# Substitutions in a Minibinder Directed at a Streptomyces Anti-Sigma Factor Antagonist

The target was an anti-sigma factor antagonist from Streptomyces.

Target sequence: MHQEPAPLTRHLRVHQDRGHTVLEFHGEIDIAAALEIAPYLDRVTAHQGVRLVIDLRQVDFFDCSGLRLLYRARSRALAQDGELQLVCTHPLTLRIMRVTGLSRLLTAHPTLDAALGQPEATSGSL

Starting binder sequence: PSPLEIVMAFVMAEEDPTPEEYEAASEALLEVFAQAGVDVDELRKQIRELVEASPGVYAERRRKQ

A model of the two together, with the target as the first chain:
């Protein structure tokens, strides 16, 4: 049986995968959700060398509060000599990041495997 | 300040936002999208509802302290 990610709030689930902490955002990420998520995000980004993934594939709505969470997570992870990767496939969300310029700071990957740095078998040798 | 500057100031701020800061950043974000040619009709409606509801969110947090 696959273990489901443990829900921390109705908008946030967490699990570990291949040495990374994966935060799955769910539903509408508005100011209320962002205020609930922030303490958990701050906790996970307080670890030296944290390897963090934020997975946005289950997000239905994202506003400036959500962008602030992403920027904060990145800033905090980098301060700990860690990293942040994103999983995002939703075209509007990707467009939002591009027009705000956040795409230059936060690389979005189409899959969790890509975000975790595992090459796809279809490409052959590196 | 430009709409993008308002959004990024909000995004980069260390302190928790006030309702006024959230409202200003939300309106600025819609302007950024509109200037970039993003179709924002549904997004605008949802953002306006959230901005109107935001004082209650902050009041709820104070009552739980």
């Amino acid at each position: 049986m696959h273990q489901e990610p443990a829900p921390l709030t109705r908008h946030l689930r967490v699990h570990q995968d291949r040495g990374h902490t994966v935060l799955e955002f769910h539903g509408e990420i508005d100011i209320a959700a962002a205020l609930e998520i922030a303490p958990y995000l701050d906790r996970v980004t307080a670890h030296q060398g944290v390897r963090l993934v934020i997975d946005l594939r289950q997000v239905d709505f994202f506003d400036c509060s959500g962008l602030r969470l992403l920027y904060r997570a990145r800033s905090r992870a980098l301060a700990q000599d860690g990293e942040l990767q994103l999983v995002c496939t939703h075209p509007l969300t990707l467009r939002i990041m591009r027009v705000t310029g956040l795409s230059r700071l936060l690389t979005a990957h189409p899959t969790l495997d890509a975000a975790l740095g595992q090459p796809e078998a279809t490409s052959g040798s590196l | 300040p430009s709409p993008l500057e308002i959004v990024m100031a909000f995004v980069m701020a260390e302190e928790d936002p006030t309702p006024e800061e959230y409202e200003a950043a939300s309106e600025a974000l819609l302007e950024v999208f509109a200037q970039a040619g993003v179709d924002v009709d549904e997004l605008r409606k949802q953002i306006r509802e959230l901005v109107e509801a935001s004082p209650g969110v902050y009041a709820e947090r104070r009552r739980k302290q």

All structures and effects described here were computed predictions, and none was confirmed by experiment.

(1) The A25L substitution, in helix 2 of the binder, was expected to reduce affinity greatly relative to the starting design, which served as the initial parent sequence. Ala25 had rested against target Cys64, whereas the leucine variant could not be placed on the target with confidence. The site probably offered too little room for the larger side chain, and alanine was retained.

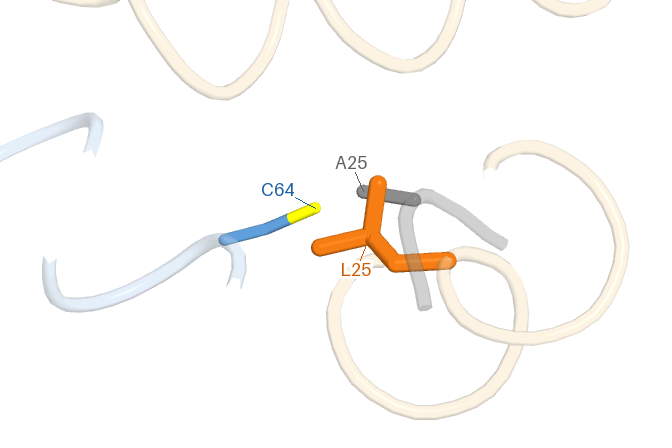
The A25L substitution beside target Cys64, with the old side chain in gray, the new one in orange and the target in blue. Throughout, dashed lines are the polar contacts of just the one model drawn; only those that persist from model to model count as bonds in the text.

(2) In helix 1, M12V was expected to leave affinity essentially unchanged. Valine met target Tyr71 as methionine had, although the backbone of binder Phe10 lost a hydrogen bond to target Arg68. A shorter hydrophobic side chain apparently sufficed against the aromatic ring, but it offered no advantage and Met12 was kept.

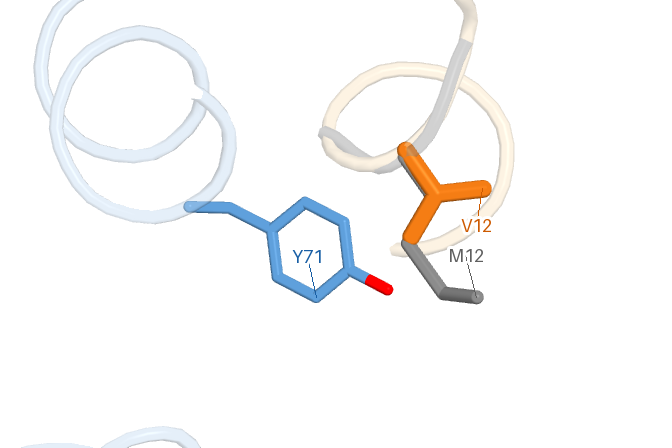
The M12V substitution beside target Tyr71.

(3) V11D, also in helix 1, was expected to reduce affinity sharply. Val11 had lain against target Leu67, Arg68 and Tyr71, and with aspartate no reliable binding arrangement emerged. The likely cause was the cost of burying a carboxylate against a largely nonpolar surface, even with an arginine nearby. The variant was set aside.

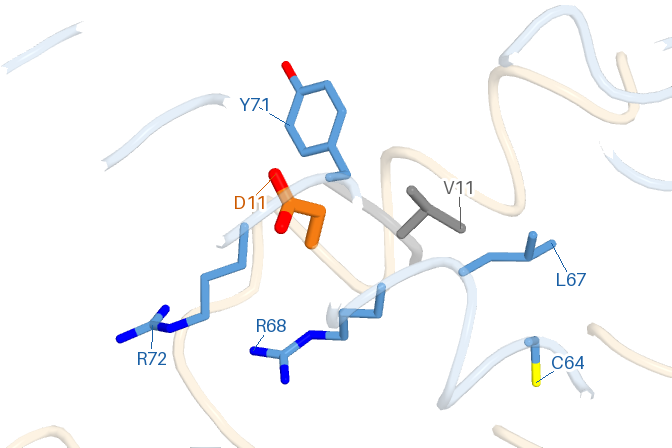
The V11D variant laid onto the parent's pose, with target Cys64, Leu67, Arg68, Tyr71 and Arg72.

(4) The helix 3 substitution I47Y was expected to enhance affinity. Isoleucine had contacted only target Phe61. Tyrosine preserved that contact, reached target Asp63 and formed a hydrogen bond with the backbone of target Phe62. Its ring and hydroxyl plausibly suited a loop that presented both an aromatic side chain and an accessible backbone. I47Y entered the parent sequence.

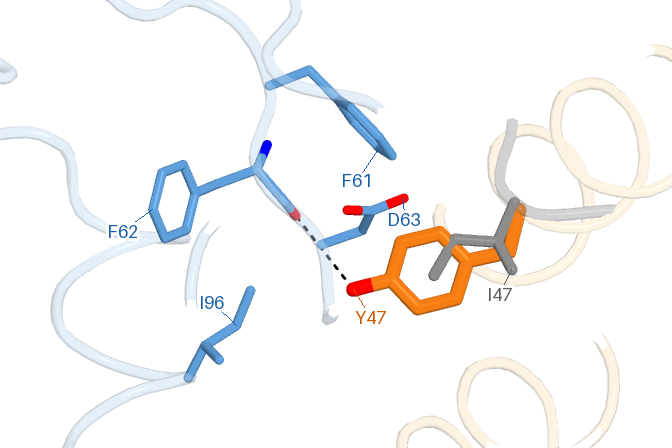
The I47Y substitution with target Phe61, Phe62, Asp63 and Ile96.

(5) On this new background, V11I was expected to have little effect on affinity. Isoleucine engaged target Leu67 and Tyr71 just as valine did, while binder Met8 lost its contact with target Leu102. Set beside the aspartate result, this suggested that nonpolar character mattered more here than one additional carbon. Val11 remained.

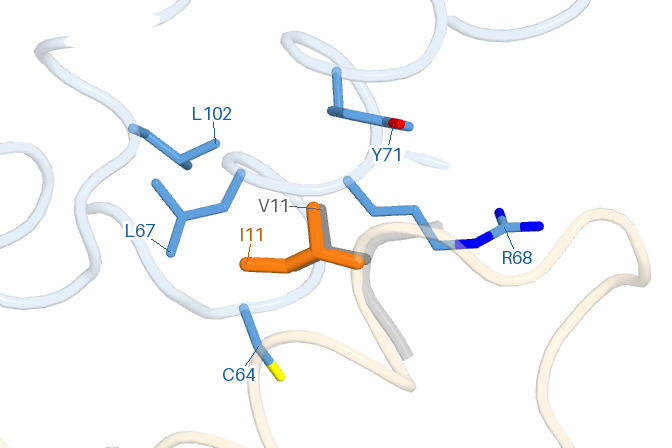
The V11I substitution among target Cys64, Leu67, Arg68, Tyr71 and Leu102.

(6) Y22I, in helix 2, was expected to reduce affinity substantially. Tyr22 had contacted target Ile31, Asp63 and Cys64 and was hydrogen-bonded to Asp63. Isoleucine retained only Ile31, and binder Val57 also parted from target Ala32. A branched aliphatic group was probably a poor replacement for a flat ring at this site, and the substitution was not adopted.

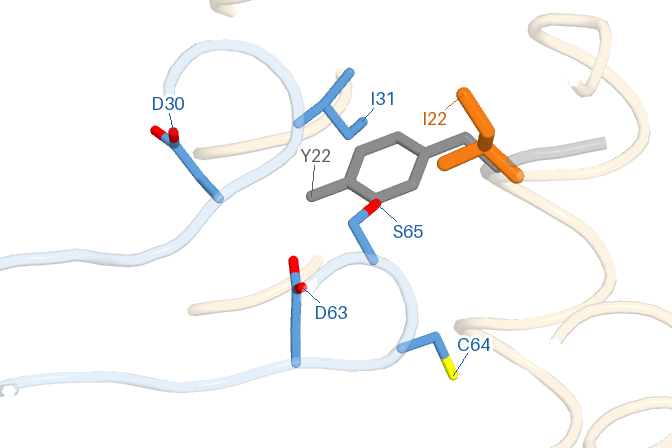
The Y22I substitution with target Asp30, Ile31, Asp63, Cys64 and Ser65.

(7) Affinity was expected to stay about the same with D16E, in the loop after helix 1. Aspartate had only grazed target Leu35 and Arg68, and glutamate grazed Arg68 alone, while binder Pro17 gained a contact with that arginine. The exchange preserved the charge at a peripheral position, which may explain its neutrality. Asp16 was kept.

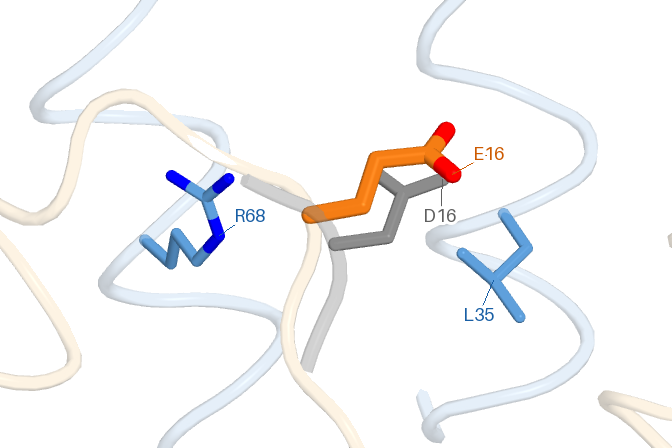
The D16E substitution near target Leu35 and Arg68.

(8) The Y22R variant was expected to reduce affinity. Of the tyrosine's target partners, arginine kept Ile31 but neither Asp63 nor Cys64. Binder Tyr47 also lost its hydrogen bond to target Phe62 and its contact with Asp63, and binder Val57 left target Ala32. The flexible, charged chain seemed unable to support the surrounding interface as the ring had, so Tyr22 stayed.

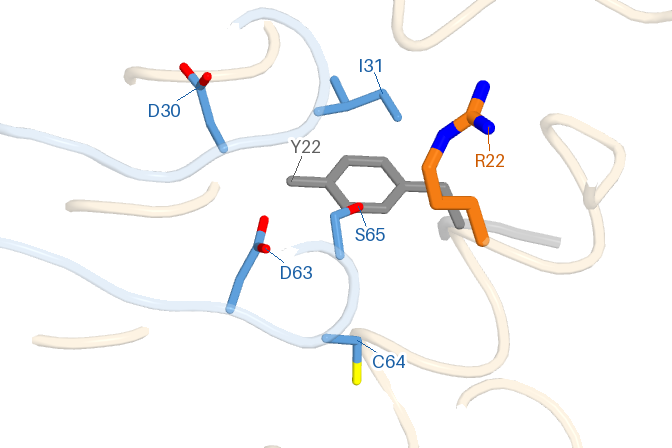
The Y22R substitution with target Asp30, Ile31, Asp63, Cys64 and Ser65.

(9) V57L, in helix 3, was expected neither to enhance nor to reduce affinity appreciably. Both side chains sat against target Ala32, and the longer leucine found no additional partner. The parent sequence kept valine.

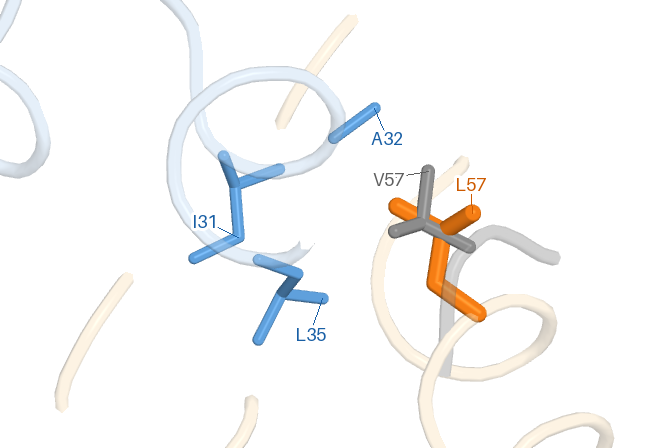
The V57L substitution near target Ile31, Ala32 and Leu35.

(10) With L29I, in helix 2, predicted affinity remained near that of the parent sequence. Leucine had touched target Asp63 and Cys64, whereas isoleucine touched Cys64 and Ile96. Moving the branch point thus traded one neighbor for another, apparently at little cost or benefit, and Leu29 was retained.

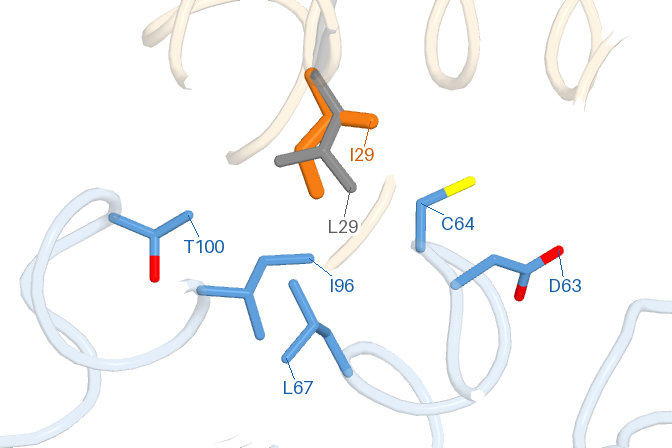
The L29I substitution among target Asp63, Cys64, Leu67, Ile96 and Thr100.

(11) L50R, in helix 3, was expected to enhance affinity. Leucine had lain against target Asp30 and Phe61. Arginine maintained both contacts and added salt bridges to target Glu28 and Asp30. Its aliphatic stem presumably stood in for leucine, while its positive tip complemented the acidic loop. The parent sequence became I47Y/L50R.

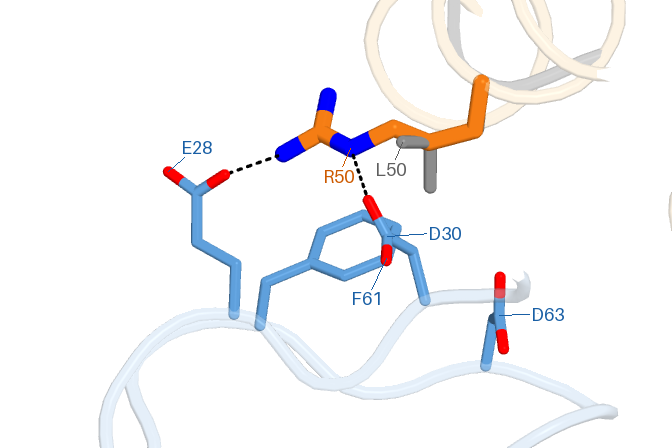
The L50R substitution with target Glu28, Asp30, Phe61 and Asp63.

(12) Further along helix 3, Y58I was expected to enhance affinity. Tyrosine had rested on target Ile31 and Leu35, which the smaller isoleucine only brushed. Binder Tyr22 also ceased to pack against target Asp63, although their hydrogen bond persisted. These diminished contacts did not explain the gain. The parent sequence became I47Y/L50R/Y58I.

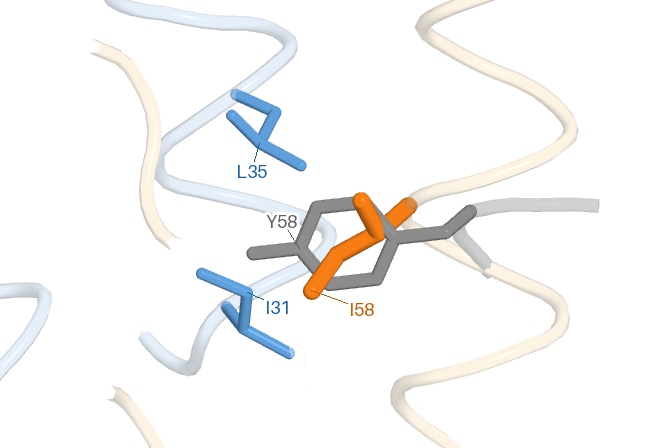
The Y58I substitution beside target Ile31 and Leu35.

(13) Y22E was expected to reduce affinity severely. Glutamate kept the contact with target Ile31 but lost Cys64 and the hydrogen bond to Asp63. Elsewhere, binder Tyr47 and Arg61 lost their hydrogen bonds to the backbones of target Phe62 and Leu35, respectively, and binder Arg50 lost its salt bridge to target Asp30. Repulsion from the target's nearby aspartates may have compounded removal of the ring. The variant was discarded.

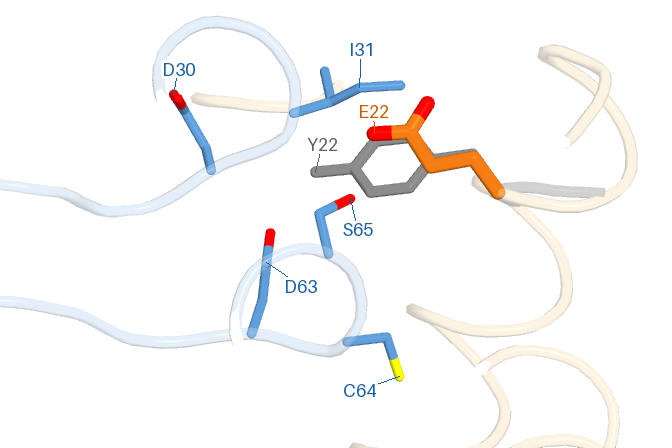
The Y22E substitution with target Asp30, Ile31, Asp63, Cys64 and Ser65.

(14) The A25F substitution was expected to reduce affinity. Despite its bulk, phenylalanine made only marginal contact with target Cys64, against which alanine had fitted. Together with the leucine result on an earlier parent, this pointed to a preference for a small side chain, though the penalty did not simply grow with size. Ala25 was kept.

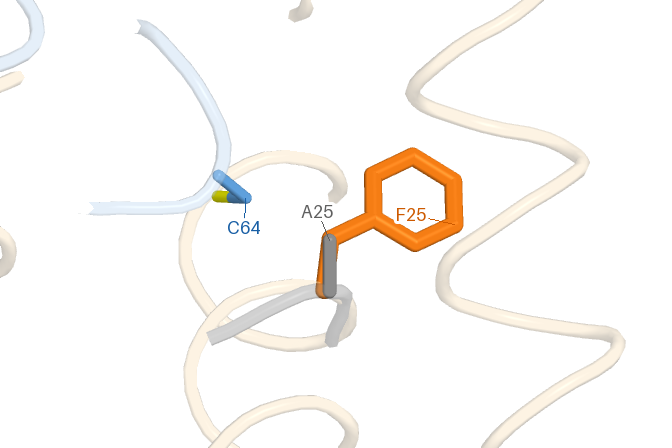
The A25F substitution beside target Cys64.

(15) Near the end of helix 3, R61A was expected to leave affinity much as it was. Binder Arg61 had contacted target Leu35 and Pro39 and donated a hydrogen bond to the Leu35 backbone. Alanine retained only the packing against Leu35, suggesting that the other interactions contributed little on balance. The substitution was not carried forward.

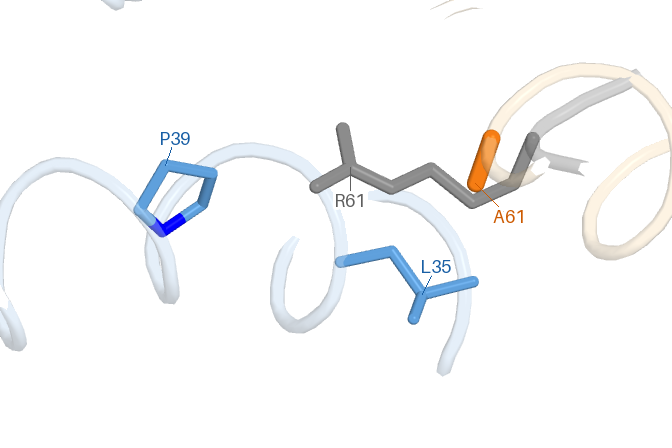
The R61A substitution near target Leu35 and Pro39.

(16) For Y22H, no appreciable change in affinity was expected. Histidine contacted target Ile31 but lacked the tyrosine's Cys64 contact and its hydrogen bond to Asp63. Isoleucine, arginine and glutamate had shared those losses, yet each had also disrupted contacts elsewhere, which histidine did not. A flat aromatic ring therefore appeared more important than the hydrogen bond itself. The parent sequence retained tyrosine.

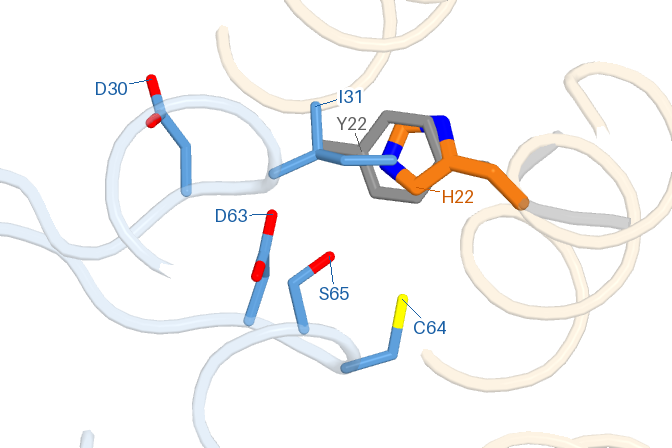
The Y22H substitution with target Asp30, Ile31, Asp63, Cys64 and Ser65.

(17) R61F was expected to be roughly neutral for affinity. Like alanine, phenylalanine met target Leu35 without the arginine's backbone hydrogen bond or its contact with target Pro39. Small, aromatic and charged residues had thus fared alike, implying a permissive position, and Arg61 was left in place.

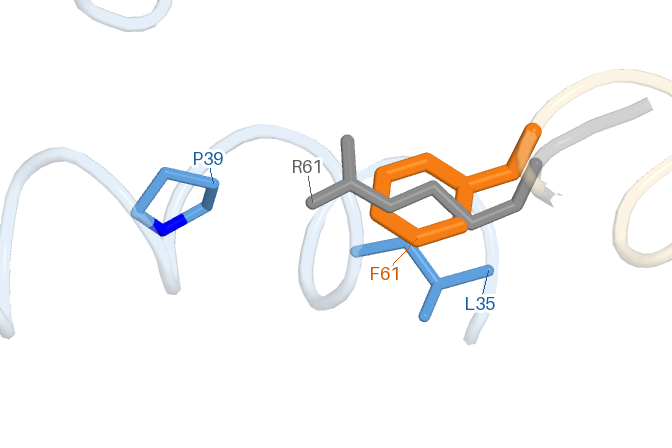
The R61F substitution near target Leu35 and Pro39.

The best design overall was I47Y/L50R/Y58I. Its interface was modelled with confidence, and the three substitutions together were expected to enhance affinity greatly over the starting design.

Final binder sequence: PSPLEIVMAFVMAEEDPTPEEYEAASEALLEVFAQAGVDVDELRKQYRERVEASPGVIAERRRKQ

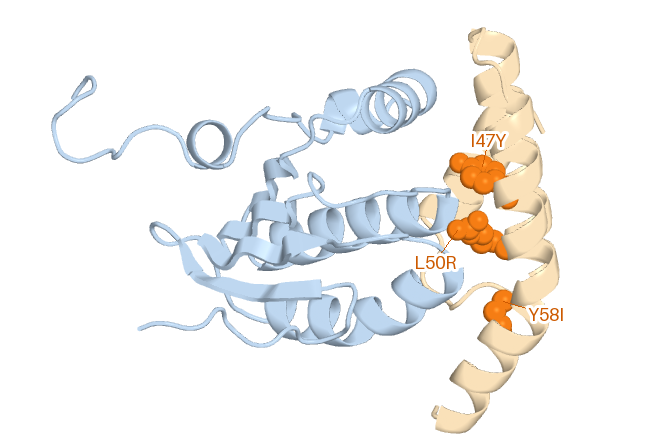
The whole final complex, with the target in pale blue, the binder in pale orange and the I47Y/L50R/Y58I side chains as orange spheres.

Taken together, the predictions favored a binder with a nonpolar residue, valine or isoleucine, at position 11 against target Leu67 and Tyr71, an aromatic ring, tyrosine or histidine, at position 22 beside target Ile31, and a small alanine at position 25 facing target Cys64. In helix 3, they favored side chains that combined packing with a polar interaction: Tyr47 along the target loop from Phe61 to Asp63, and Arg50 opposite target Glu28 and Asp30. Isoleucine was preferred to tyrosine at position 58, for reasons the contacts left unresolved.

Binder positions 12, 16, 29 and 57 tolerated the conservative exchanges tried, and position 61 accepted very different side chains, all without predicted benefit. The changes to avoid, according to the predictions, were an acidic residue at position 11, a bulky residue at position 25, and replacement of the ring at position 22 with an aliphatic or charged chain.